The target is subunit IIB of a PTS sugar transporter from Erysipelotrichaceae. Its binding site combines a helical surface with neighboring strands and loops, and is contacted by helices 3 and 4 of a 91-residue minibinder. All structures and binding effects described here are computed, not measured.

Target sequence: MICDIRIDDRLIHGQVCGFWIPHHNLQRIVIVDDEIIHDAQRKTALKFGCPDKCKLSIFSTDSAADKFNRKIDEGIRVMILCQSSIPLLKLYEKGYHFKEITVGNMASKPDSTRIRKTLFVSKEEKEAFIKLSEYGVKIISQMVPSEPREDIIDEIRKG

Starting binder: GKKEKLLKLIDGMIKIFEKYKGPAYYKFKQFKEAVEKNQYKSESIYKLFAKIFVSVTKEVDKNPDLKKDEDYIYDRADEIFDLWRELRKEQ

Each variant is made from and compared with the template, the best design so far, which is initially the starting binder.

## Variant 1: A50I+R85H

Binder Ala50 rests against target Phe48, while Arg85 forms a salt bridge with target Asp52 and hydrogen-bonds to the loop backbone from Cys50 to Asp52. The calculation strongly disfavors the pair and yields no reliable complex. Histidine, shorter and mostly neutral, may fail to hold the loop, although either edit could be responsible.

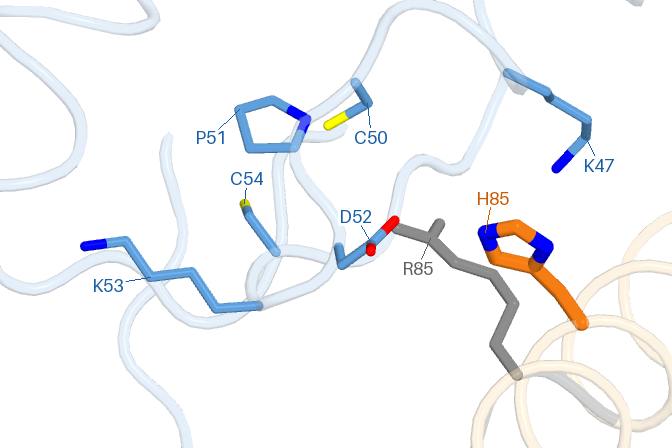
R85H near target Lys47 and Cys50 to Cys54, with the old side chain gray, the new one orange and target residues blue. These views use one predicted model apiece and draw its polar contacts as dashes; a bond that most other predictions lack is treated as absent in the text.

## Variant 2: F49G+A50L

Phe49 and Ala50, on binder helix 3, both contact target Phe48. Predicted binding is much weaker, and the binder cannot be placed confidently. Glycine removes an aromatic contact and may destabilize the helix, but its effect is not separated from leucine's.

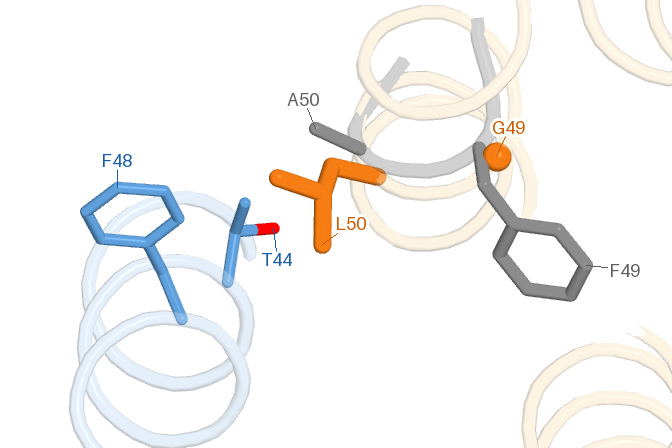
F49G and A50L beside target Thr44 and Phe48.

## Variant 3: T57E+E86H

Binder Thr57 sits against target His38, Ala40 and Lys43, hydrogen-bonding to the lysine, and Glu86 pairs with target Lys55. The predicted effect is strongly negative, with no dependable pose. Glutamate may crowd the threonine's niche, or histidine may forfeit the salt bridge.

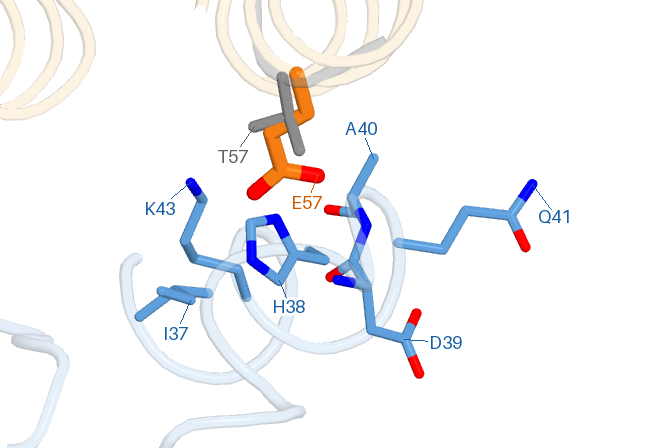
T57E overlaid on the earlier design's pose, with target Ile37 to Gln41 and Lys43.

## Variant 4: D61N

Asp61, on binder helix 3, touches and hydrogen-bonds to target His38. The edit is predicted to strengthen binding greatly and enters the template. Asn61 bonds to the backbone of His38, plausibly because its amide can donate a hydrogen bond where aspartate cannot. Elsewhere, binder Val54 gains contact with target Gln41, and binder Lys89 with target Asp52.

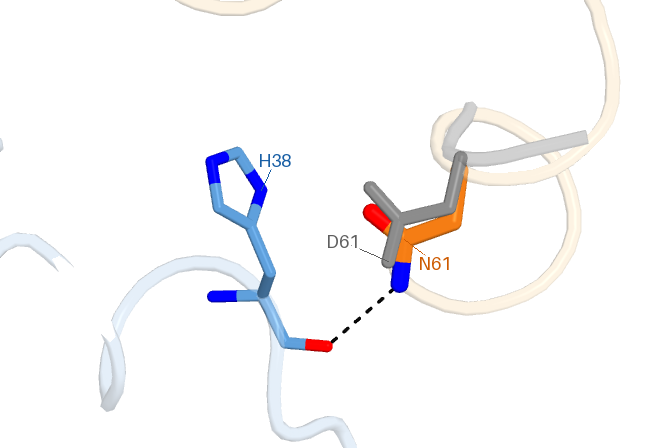
D61N beside target His38.

## Variant 5: Y74W

Tyr74, on binder helix 4, only grazes target Ile37 and Lys43. Tryptophan is strongly disfavored by the calculation. It lies against Lys43, and binder Asp71 gains a hydrogen bond to target Ser63, but helix 3 loses contacts with target Ala40, Gln41 and Phe48. The larger ring may shift how the binder sits.

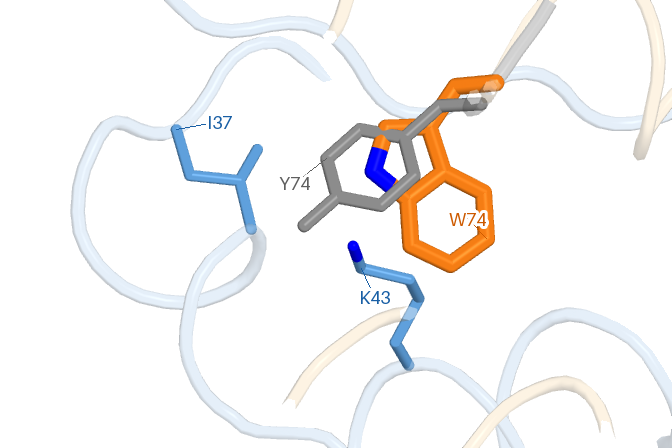
Y74W with target Ile37 and Lys43.

## Variant 6: N61F+R85F

Binder Asn61 bonds to the backbone of target His38, and Arg85 pairs with target Asp52. These edits are predicted to weaken binding severely, leaving no credible arrangement. Phenylalanine can reproduce neither polar interaction, so both losses may contribute.

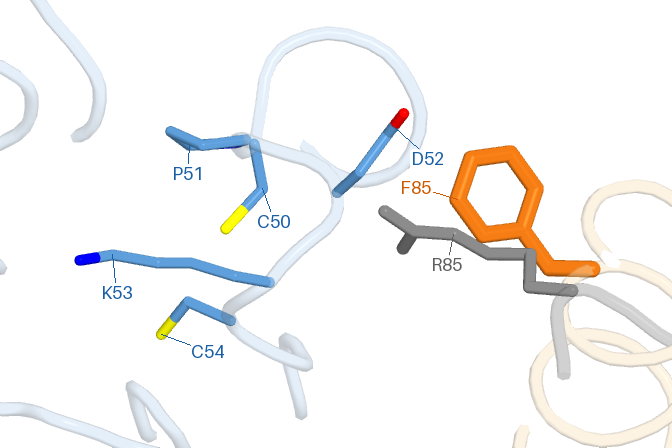
R85F beside target Cys50 to Cys54.

## Variant 7: A50S+Y74R

Binder Ala50 meets target Phe48, while Tyr74 brushes target Ile37 and Lys43. Predicted binding falls sharply, and the pose is uncertain. Arginine might be repelled by Lys43, though a cost from serine cannot be excluded.

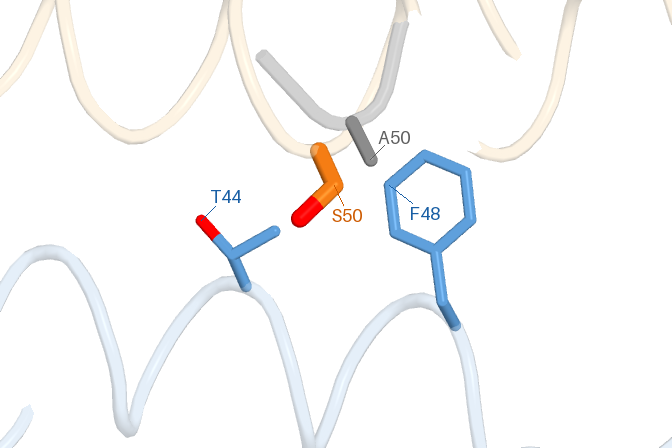
A50S overlaid on the earlier design's pose, with target Thr44 and Phe48.

## Variant 8: T57V+R85Y

Binder Thr57 hydrogen-bonds to target Lys43, and Arg85 offsets the charge of target Asp52. The calculation heavily disfavors this variant and finds no trustworthy placement. Valine keeps threonine's shape without its hydroxyl, and tyrosine lacks arginine's charge; either loss could matter.

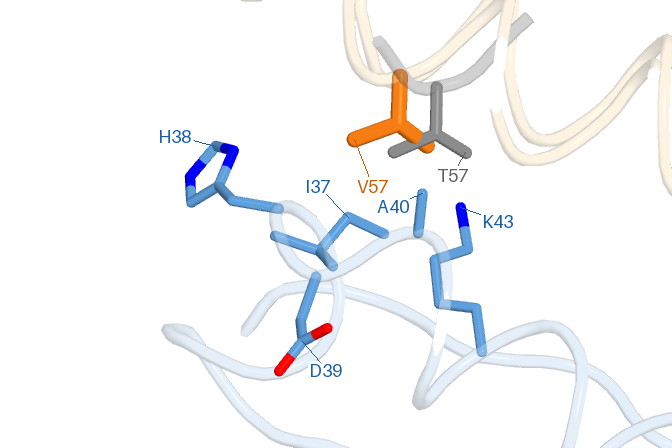
T57V with target Ile37 to Ala40 and Lys43.

## Variant 9: Y46H+F81L

Binder Tyr46 and Phe81 both lie against target Phe48, and Phe81 also meets target Lys47. Predicted binding is essentially unchanged, so the template stays. His46 and Leu81 both retain contact with Phe48, which may explain the tolerance. Leu81 does not reach Lys47, while binder Arg85 gains a hydrogen bond to that residue's backbone and loses its packing against target Asp52.

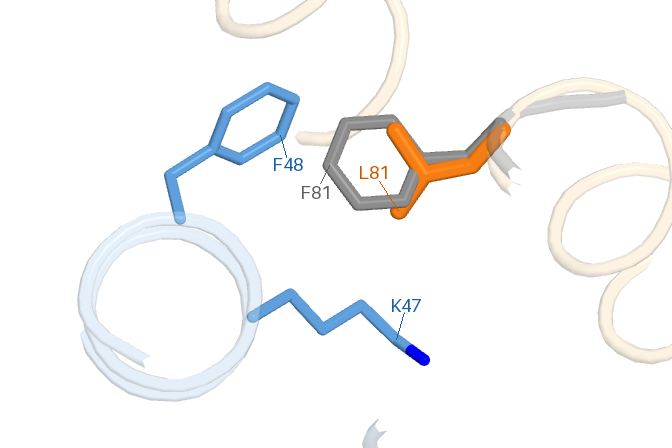
F81L beside target Lys47 and Phe48.

## Variant 10: R85V

Binder Arg85 lies against target Asp52 and forms a salt bridge with it. The predicted effect of this single edit is large and negative. Val85 makes no lasting target contact. Binder Val54 and Lys89 lose packing against target Gln41 and Asp52, respectively, although binder Asp82 gains a salt bridge to target Lys47. Arginine's reach and charge therefore appear to anchor helix 4 to the loop.

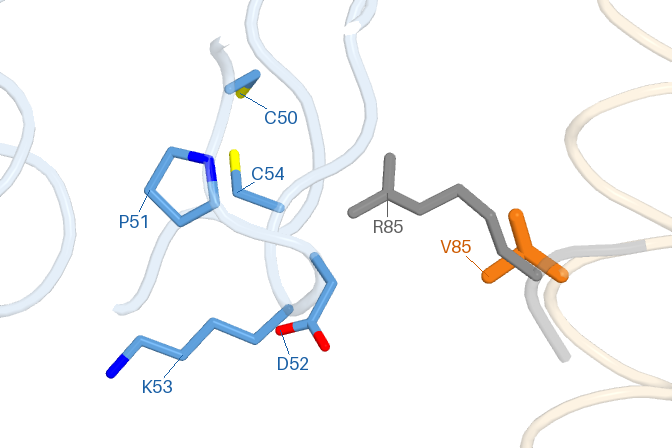
R85V beside target Cys50 to Cys54.

## Variant 11: A50G+R85Y

Binder Ala50 touches target Phe48, and Arg85 engages target Asp52. Binding is predicted to be far weaker, with no well-defined complex. Losing the arginine may suffice to explain this, and glycine could also loosen helix 3.

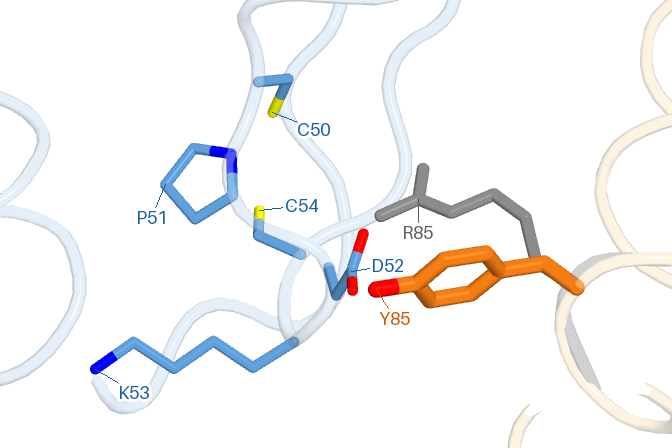
R85Y overlaid on the earlier design's pose, with target Cys50 to Cys54.

## Variant 12: A50Q+D75K

Binder Ala50 contacts target Phe48, while Asp75 forms a salt bridge with target Lys67. The pair is strongly disfavored by the calculation, and its contacts cannot be assigned reliably. Repulsion between the lysines is a plausible cause, though the charge reversal is not tested alone.

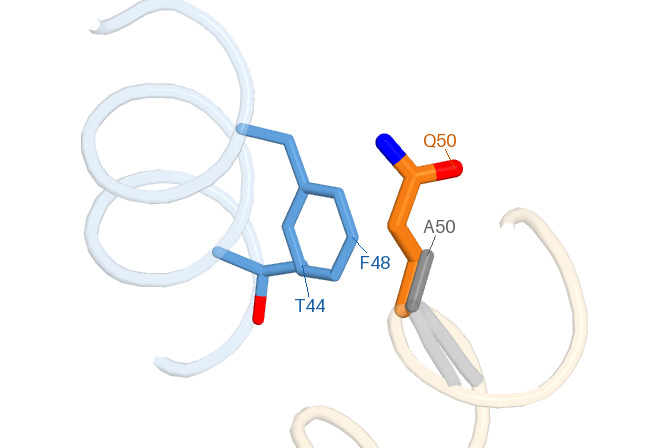
A50Q overlaid on the earlier design's pose, with target Thr44 and Phe48.

## Variant 13: D78H+D82Y

On binder helix 4, Asp78 pairs with target Lys47, while Asp82 pairs with target Arg28 and touches target Lys55. The edits are predicted to weaken binding greatly, and no convincing pose emerges. Removing both carboxylates probably spoils the match to this positively charged patch.

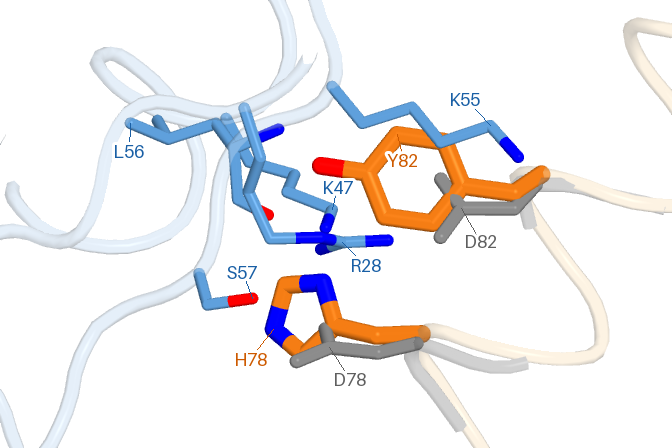
D78H and D82Y overlaid on the earlier design's pose, with target Arg28, Lys47 and Lys55 to Ser57.

## Variant 14: T57Y+F81Q

Binder Thr57 nestles among target His38, Ala40 and Lys43, and Phe81 covers target Lys47 and Phe48. The predicted effect is severely negative, leaving the binder's position unresolved. Tyrosine may be too bulky for the first site, or glutamine too polar for the second.

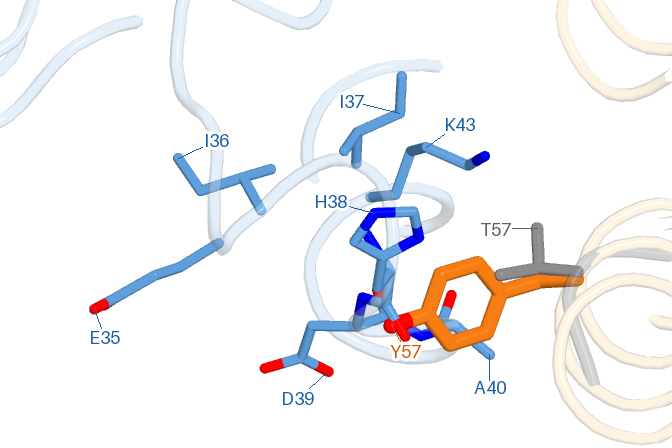
T57Y overlaid on the earlier design's pose, with target Glu35 to Ala40 and Lys43.

## Variant 15: A50E+F53L

Binder Ala50 touches target Phe48, and Phe53 spans target Thr44, Lys47 and Phe48. Predicted binding is stronger, and both edits join the template. Glu50 keeps the Phe48 contact, Leu53 meets Thr44 and Phe48, and binder Trp84 now reaches Phe48 too. The smaller leucine may let its neighbors repack, but neither edit can be credited individually. Position 50 evidently need not be small in this setting.

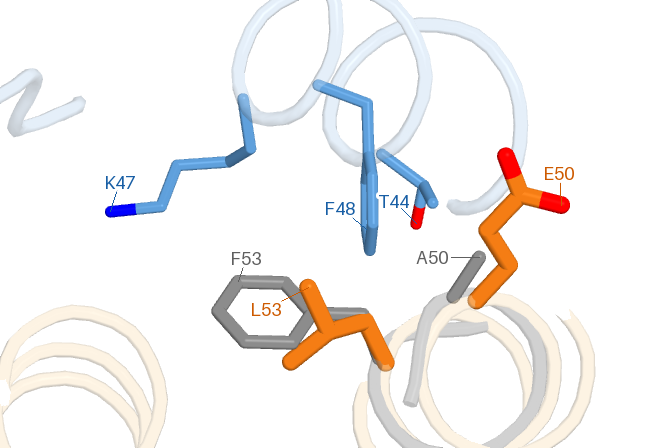
A50E and F53L with target Thr44, Lys47 and Phe48.

## Variant 16: F49M+K89R

In the template, binder Phe49 only skims target Phe48, while Lys89 touches target Asp52 and bonds to its backbone. The calculation favors this variant, which becomes the template. Met49 settles against Phe48 as binder Leu53 loses that contact, and Arg89 keeps the lysine's interactions while adding a salt bridge to Asp52. Methionine's flexibility, arginine's fit to the carboxylate, or both may explain the gain.

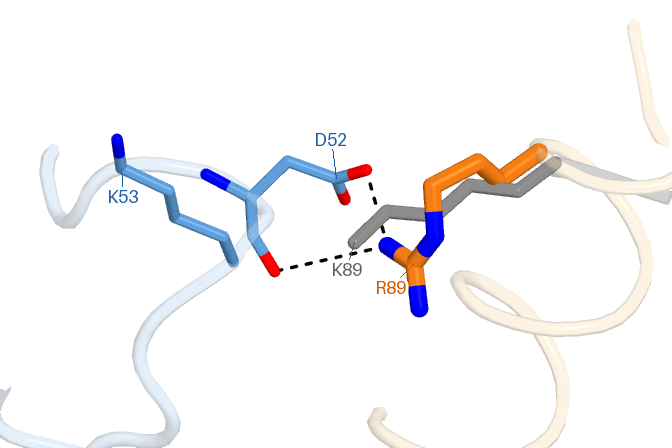
K89R beside target Asp52 and Lys53.

## The resulting design

The best design carries F49M+A50E+F53L+D61N+K89R. Its predicted binding is much stronger than that of the starting binder, and its interface is modelled with confidence.

Final binder: GKKEKLLKLIDGMIKIFEKYKGPAYYKFKQFKEAVEKNQYKSESIYKLMEKILVSVTKEVNKNPDLKKDEDYIYDRADEIFDLWRELRREQ

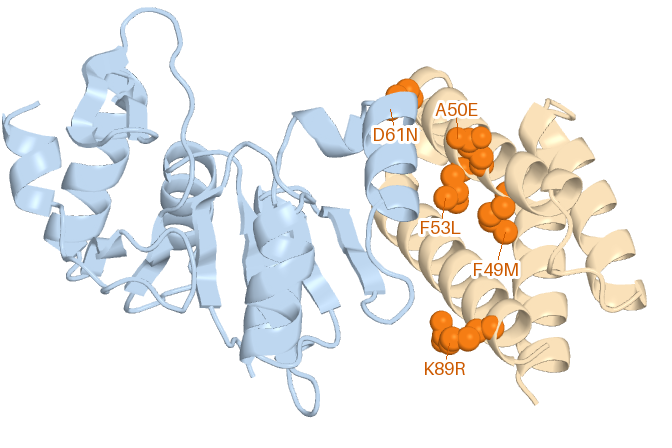
The final complex, with the target pale blue, the binder pale orange and side chains that differ from the start as orange spheres.

## What the predictions favor

The clearest preferences come from single edits. The predictions favor asparagine over aspartate at binder position 61, where a neutral amide meets the backbone of target His38. They also favor a long, positive arginine at position 85, facing target Asp52. Arginine at binder position 89 appears to reinforce that contact, though its support comes from a paired edit.

Around target Phe48, the predictions favor side chains that supply packing surface, here binder Tyr46, Met49, Glu50, Phe81 and Trp84, with Leu53 nearby against target Thr44. These need not all be aromatic, and Y46H+F81L is tolerated. Paired edits also suggest keeping the small, hydroxyl-bearing Thr57 against target Lys43, and acidic residues at binder positions 75, 78, 82 and 86 opposite target Lys67, Lys47, Arg28 and Lys55, respectively.

The calculation argues most directly against removing binder Arg85 or enlarging Tyr74 to tryptophan. Less certainly, it disfavors glycine in helix 3, replacement of Thr57, and loss or reversal of the negative charges along helix 4.